# Designing a minibinder against a DUF2442 domain-containing protein

The target is a DUF2442 domain-containing protein from the Terrabacteria group.

Target sequence: MEQIFPKVLQAVAGDNYTVYAYLNDGTVRCVDMKPMIAQGGVFEQLRDEAFFATRLTVLNDTVAWDLTGEHDPAQCIDIDPFTVADMPVTADPLETVV

Starting binder sequence: SLNYPLVYFLFRKEFQKEFPDSKLTPSEVFYFFLKQIYLIKPEKEYTNEELAKEIVEAYREFLKANQ

Structure prediction before any mutation:
């Protein structure tokens, strides 16, 4: 059965501006944030590696970066979950990390 | 051309400001009303900002129609 409303349940930062997003359909998606960062604007601040890795969370049922540390869904940078669901399926990095 | 992650972000900020008590999530509204906009005006060209505002307007009109 095809899911109509993807939801991100967990987001884990990888290397080189990669996010591993765990979707409600049971898949893990490899989200390369470099193209969005390169386009600038609201996504440019994700270039800060410390910000990228430490502010990554789930807000609004999707991949988000918490701007204030207060987990306010209105104070974040987030991407629509359908963009996340279009990303390549990958193996679960938490099972393959030694 | 359109940058859908940016359209979503712009839409979501306005949506949560105007409709803080909405029963539908930002992604539900974005998904449903984006499809409706293109069904109604399939050849209209939008900027990112115009499309985000159009989605907010579509939801606003939906709520008015369902009062």
């Amino acid at each position: 059965m095809e899911q109509i409303f993807p939801k991100v349940l967990q987001a884990v930062a990888g290397d080189n501006y990669t996010v591993y997003a765990y979707l409600n359909d049971g898949t893990v998606r490899c989200v390369d944030m470099k193209p969005m960062i390169a386009q600038g604007g609201v996504f440019e601040q994700l270039r800060d590696e410390a910000f990228f890795a430490t502010r990554l969370t789930v807000l609004n049922d999707t991949v988000a970066w918490d701007l204030t540390g207060e987990h306010d869904p209105a104070q974040c940078i987030d991407i629509d979950p359908f963009t996340v669901a279009d990303m390549p399926v990958t193996a679960d990095p938490l099972e393959t990390v030694v | 051309s359109l940058n859908y992650p940016l359209v979503y972000f712009l839409f979501r900020k306005e949506f949560q400001k105007e409709f803080p008590d909405s029963k539908l999530t930002p992604s539900e509204v974005f998904y449903f009303f984006l499809k409706q906009i293109y069904l109604i005006k399939p050849e209209k060209e939008y900027t990112n900002e115009e499309l985000a505002k159009e989605i907010v307007e579509a939801y606003r009109e939906f709520l008015k129609a369902n009062q």

All structures and binding effects here are predictions from computer models, not measurements.

## The binder's two contact helices

Does the binder lose or gain affinity with Tyr8Lys, Phe9Tyr, Arg12Met and Lys13Glu? It is predicted to lose a great deal against the starting design, and has no reliable pose. In the starting binder, Tyr8 hydrogen-bonds to target Asp78, while Arg12 forms a salt bridge with Asp78 and hydrogen-bonds to the backbone of target Pro73, Ala74 and Cys76. Methionine lacks arginine's charge and hydrogen-bond donors, a likely cost, though the four mutations cannot be judged separately.

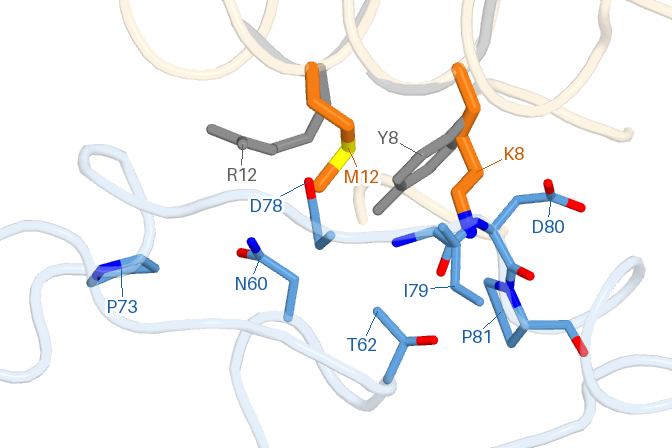
Tyr8Lys and Arg12Met are overlaid on the earlier pose near target Pro73, Asp78 and Asp80, with old side chains gray, new ones orange and target residues blue. Each close-up shows one of several predicted models, with close polar atoms joined by dashes; some don't hold up in repeat predictions, and the text doesn't count them.

Do Phe9Tyr, Phe30Ala and Tyr31Phe reduce binding? No, predicted binding increases greatly, and this becomes the best design so far. The binder's new rings keep the old partners: Tyr9 rests on target Val42 and Ile77, and Phe31 on target Phe5 and Phe82. Ala30 only grazes target Asp80, which Phe30 lay against. Binder Tyr4 and Ser27 now hydrogen-bond to Asp80, while Tyr8 lets go of target Asp78. Removing a bulky ring may make room for polar partners around Asp80, but no single mutation can take the credit.

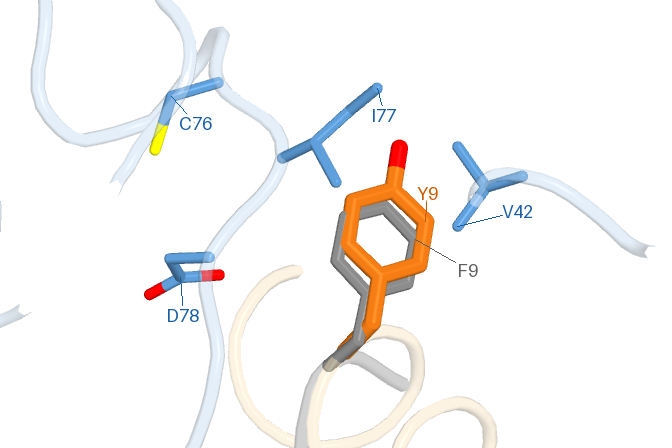
Phe9Tyr is shown beside target Val42 and Ile77.

Is a design with Tyr8Ser, Arg12Asn, Ser27Met and Phe31His a stronger binder than the best so far? No, it is predicted to be much weaker, and its placement is uncertain. On the binder, Ser8 offers little surface to target Ile79, Asn12 is short and uncharged, and Met27 cannot repeat serine's hydrogen bond to target Asp80. His31 also brings polarity to a site between target phenylalanines. Any of these could contribute.

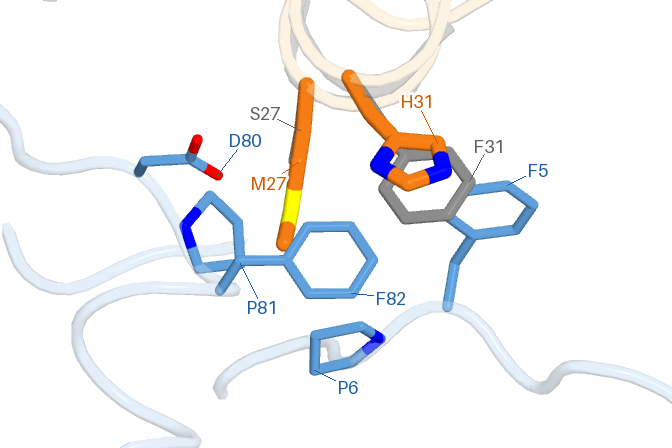
Phe31His and Ser27Met are overlaid on the earlier pose near target Phe5, Asp80 and Phe82.

## The target's loops around Gly41, Asn60 and Pro73

Do Leu6Glu, Lys13Val, Gln16Phe and Asn48Asp weaken or strengthen the association? They plainly strengthen it in the prediction, and all four carry forward into the new best design so far. Binder Leu6 only brushed the target, whereas Glu6 lies against target Gly41 and Val42 and hydrogen-bonds to the Val42 backbone. Binder Phe16 trades glutamine's hydrogen bond to target Asn60 for packing across Asn60, Pro73 and Ala74, a surface that plausibly suits a flat ring. Binder positions 13 and 48 have no lasting target contact before or after.

The binder's second helix also changes partners. Pro26 gains target Asn60 and Asp61, Ser27 leaves target Asp80 and Pro81 for Phe5 and Pro6, and Phe32 loses target Phe5. The gain belongs to the mutations as a group.

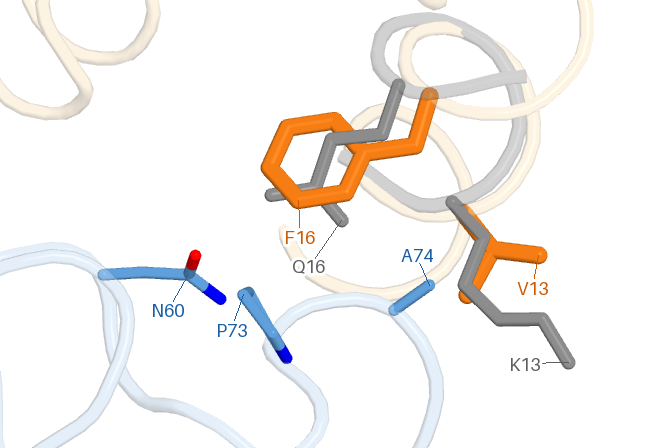
Gln16Phe and Lys13Val are shown with target Asn60, Pro73 and Ala74.

## The target's surface from Ile77 to Phe82

Does the design carrying Tyr8Glu, Phe16Ile, Ala30Leu and Leu34Tyr gain or lose affinity relative to the best so far? Predicted affinity drops sharply, and no dependable complex emerges. Binder Tyr8 packs against target Ile79 and Asp80, so glutamate would put a negative charge near another. Binder Ala30 and Leu34 both touch target Phe82, where larger side chains might crowd the fit.

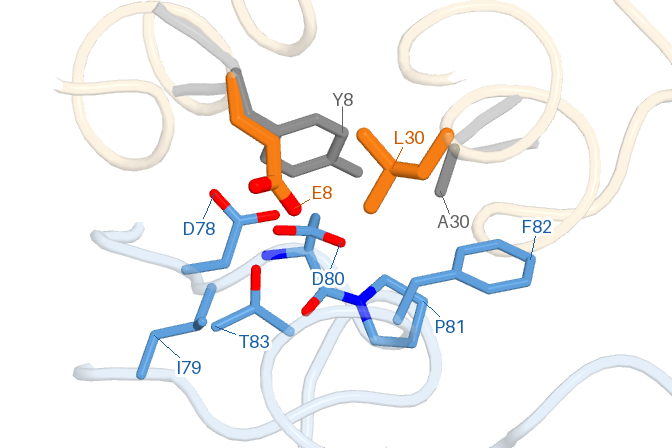
Tyr8Glu and Ala30Leu are overlaid on the earlier pose near target Ile79, Asp80 and Phe82.

Do Tyr9Leu, Pro26Thr and Ser27Tyr reduce binding? Yes, the predicted reduction is large, with no trustworthy pose. Binder position 9 loses the ring that covers target Val42 and Ile77, and position 26 loses the rigid proline against target Asn60 and Asp61. Binder Ser27 sits close enough to hydrogen-bond to the backbone of target Pro6, so tyrosine may be too big there.

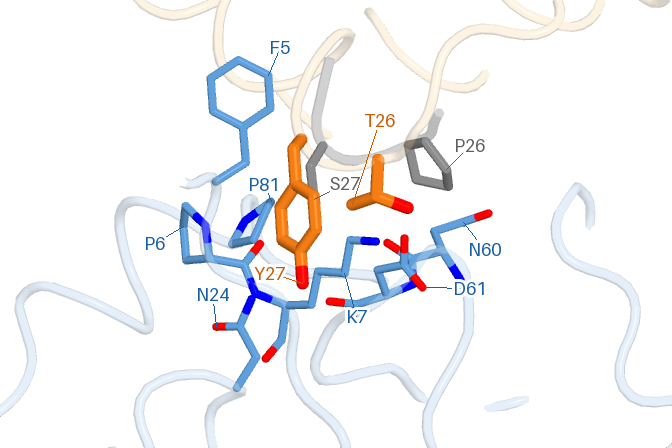
Ser27Tyr and Pro26Thr are overlaid on the earlier pose near target Phe5, Pro6, Asn60 and Asp61.

Do Glu6Leu, Tyr8His and Ser27Gln make a stronger binder than the best design so far? No, it is expected to be far weaker, and its position is unresolved. Restoring binder Leu6 removes the acidic side chain beside the target's Val42 backbone, and His8 offers target Ile79 a smaller, more polar ring. Binder Gln27 can form hydrogen bonds, but may be too long to reproduce serine's.

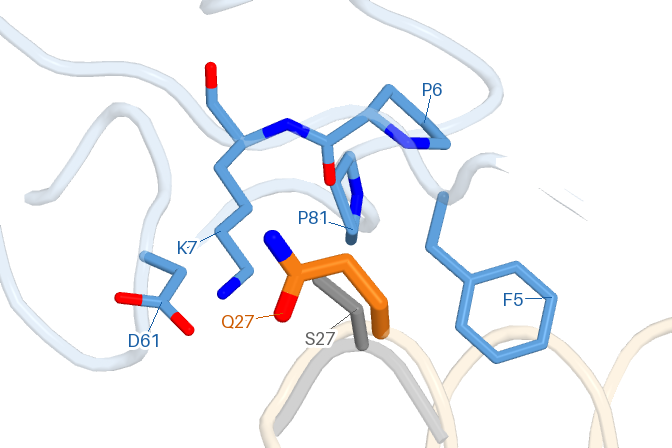
Ser27Gln is overlaid on the earlier pose near target Phe5, Pro6 and Lys7.

Do Tyr4Leu, Tyr8Met and Glu28Leu strengthen or weaken the association? They are predicted to weaken it greatly, leaving no convincing pose. Binder Tyr4 and Tyr8 both lie against target Asp80, and Glu28 against target Phe5. All three replacements are nonpolar, which suggests that hydrophobic side chains alone do not satisfy these partly charged surroundings.

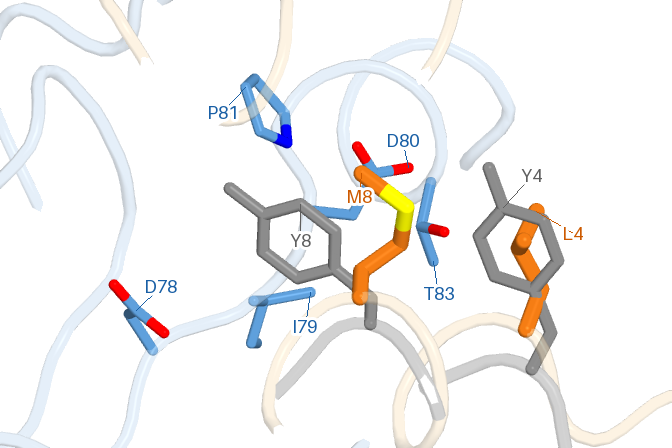
Tyr8Met and Tyr4Leu are shown near target Asp78, Ile79 and Asp80.

## The binder's N-terminal end and the target's Met36 and Phe43

Is affinity lost or gained with Leu2Thr, Asn3Gly, Tyr8Phe and Pro26Asn? The prediction is a heavy loss, without a settled binding mode. Binder Asn3 touches target Gln39 and hydrogen-bonds to the Gly40 backbone, and glycine removes its side chain. Binder Phe8 keeps the ring but drops the hydroxyl. With the binder's Leu2 and Pro26 also replaced, this design cannot show that the hydroxyl matters.

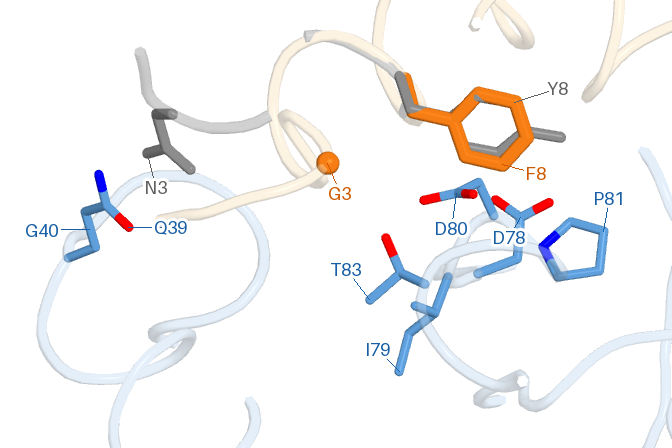
Tyr8Phe and Asn3Gly are overlaid on the earlier pose near target Gln39, Gly40, Ile79 and Asp80.

Do Pro5Phe, Glu6Leu, Tyr9Met and Arg12Leu reduce binding? Yes, computed binding falls steeply, and the binder cannot be placed reliably. Binder Pro5 nestles against target Met36 and Phe43, where phenylalanine may not fit. Binder Met9 lacks a ring for target Val42 and Ile77, and Leu12 can supply neither the salt bridge to target Asp78 nor arginine's hydrogen bonds.

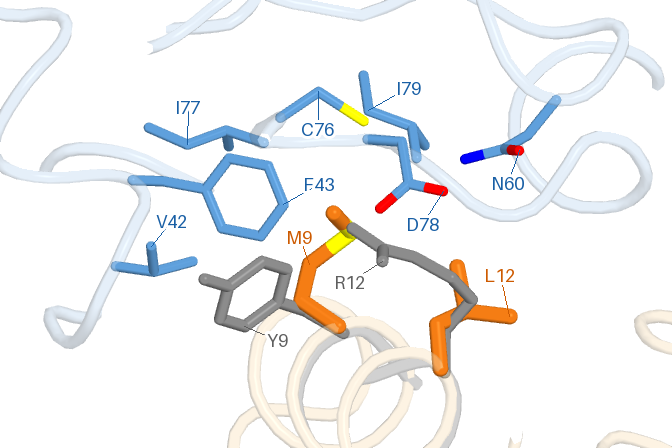
Arg12Leu and Tyr9Met are overlaid on the earlier pose near target Val42, Cys76, Ile77 and Asp78.

Is the design with Asn3Lys, Pro5Tyr, Ala30Asn and Phe31Tyr stronger than the best so far? No, it is modelled as much weaker, with an uncertain pose. The starting binder already had Tyr31 against target Phe5 and Phe82, so suspicion falls more on the other mutations. Replacing compact binder Pro5 could disturb the fit at target Met36 and Phe43, while Asn30 puts a polar group beside target Pro81 and Phe82.

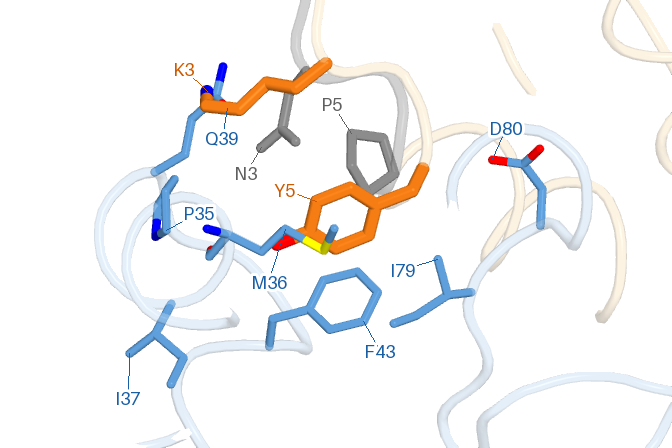
Pro5Tyr and Asn3Lys are overlaid on the earlier pose near target Met36, Gln39 and Phe43.

## The target's Phe5 and Phe82

Do Leu2Trp, Arg12Gln and Phe31Leu weaken or strengthen the association? The predicted weakening is large, and no clear pose remains. Binder Leu2 hardly meets target Gln39, so the other positions have more to lose. Binder Gln12 can donate hydrogen bonds but has no charge to pair with target Asp78, and Leu31 gives up aromatic packing with target Phe5 and Phe82.

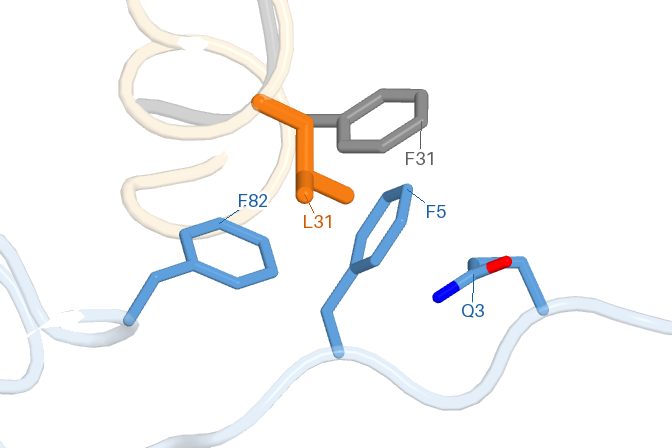
Phe31Leu is overlaid on the earlier pose near target Phe5 and Phe82.

Does the binder gain or lose affinity with Phe16Glu, Ser27Gln, Phe31Arg and Leu34Tyr? It is expected to lose a lot, with no credible placement. Binder Phe16 and Phe31 cover largely nonpolar surfaces, at target Pro73 and Ala74 and at target Phe5 and Phe82. Burying charges there would probably be costly, though the other two mutations may contribute.

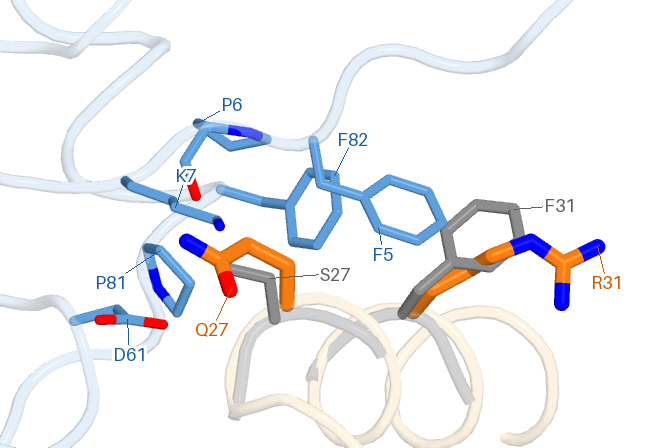
Phe31Arg and Ser27Gln are overlaid on the earlier pose near target Phe5, Pro6 and Phe82.

## The edges of the interface

Do Glu6Ile, Phe16Met, Ala30Ile and Leu34Phe reduce binding? Yes, predicted binding is plainly lower than for the best design so far. Binder Ile6 touches target Phe43 instead of Gly41 and Val42, and the backbone hydrogen bond disappears. Binder Met16 keeps target Pro73 and Ala74 but loses Asn60, and Pro26 leaves target Asn60 and Asp61. Neither binder Ile30 nor Phe34 retains target Phe82, although Ser27 regains target Asp80 and Pro81. The extra hydrophobic bulk seems to shift the fit without improving it.

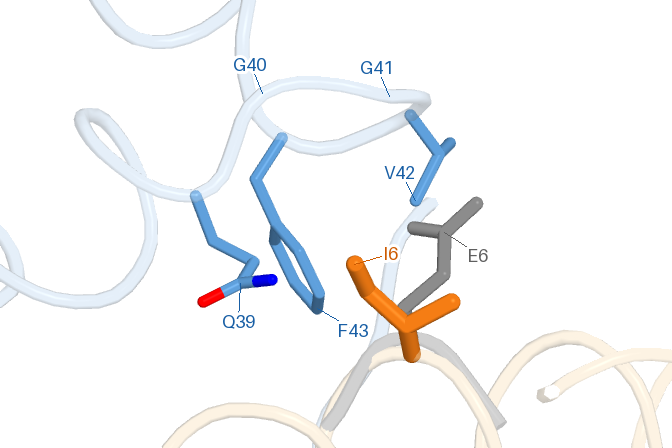
Glu6Ile is shown with target Gly41, Val42 and Phe43.

Do Tyr4Lys, Ser27Gln and Leu39Lys give a stronger binder than the best design so far? No, they give a far weaker one in the prediction, with a doubtful pose. Binder Lys4 might pair with target Asp80 but sacrifices tyrosine's ring, and Gln27 again lengthens a closely placed side chain. Binder Leu39 has no consistent target contact, so contacts cannot explain any effect it has.

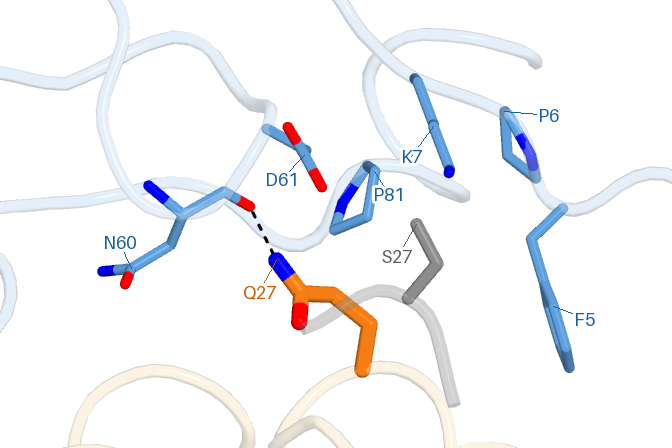
Ser27Gln is shown near target Phe5, Pro6 and Lys7.

Do Leu2Lys, Pro5Asn and Tyr8His strengthen or weaken the association? They weaken the modelled association greatly, and the binder finds no reliable position. Binder Asn5 puts a polar amide against target Met36 and Phe43, and His8 shrinks the ring over target Ile79. Both plausibly erode nonpolar packing.

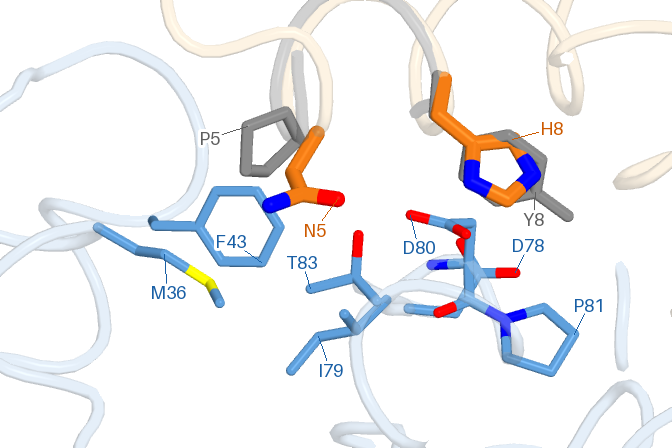
Pro5Asn and Tyr8His are overlaid on the earlier pose near target Met36, Phe43 and Ile79.

## What this target wants from a binder

The best design overall carries Leu6Glu, Phe9Tyr, Lys13Val, Gln16Phe, Phe30Ala, Tyr31Phe and Asn48Asp. It is predicted to bind far better than the starting design, and its interface is modelled with confidence.

Final binder sequence: SLNYPEVYYLFRVEFFKEFPDSKLTPSEVAFFFLKQIYLIKPEKEYTDEELAKEIVEAYREFLKANQ

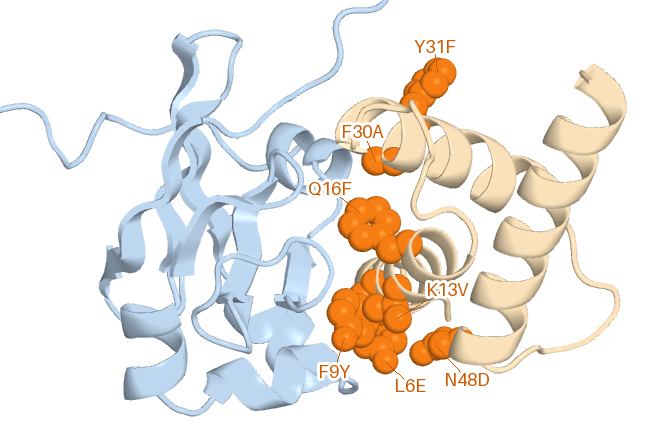
The final complex shows the target in pale blue and the binder in pale orange, with side chains that differ from the start as orange spheres.

Because mutations always came in groups, preferences at single positions are inferences. In and just before the binder's first helix, the predictions favor Arg12 for target Asp78 and the nearby backbone, and Asn3 and Glu6 for the backbone at target Gly40 and Val42. They favor compact Pro5 against target Met36 and Phe43, and Tyr4 and Tyr8 around target Asp80. Aromatic rings suit binder position 9, over target Val42 and Ile77, and position 16, over target Asn60, Pro73 and Ala74.

In the binder's second helix, they favor Pro26 by target Asn60 and Asp61, small Ser27 by target Pro6, and Glu28 by target Phe5. They also favor an aromatic ring at binder position 31 against target Phe5 and Phe82, with Ala30 and Leu34 completing the packing on Phe82.

The predictions argue against replacing binder Arg12 or Tyr8, enlarging positions 5, 27, 30 or 34, putting charges at 16 or 31, and trading polar contacts for hydrophobic bulk.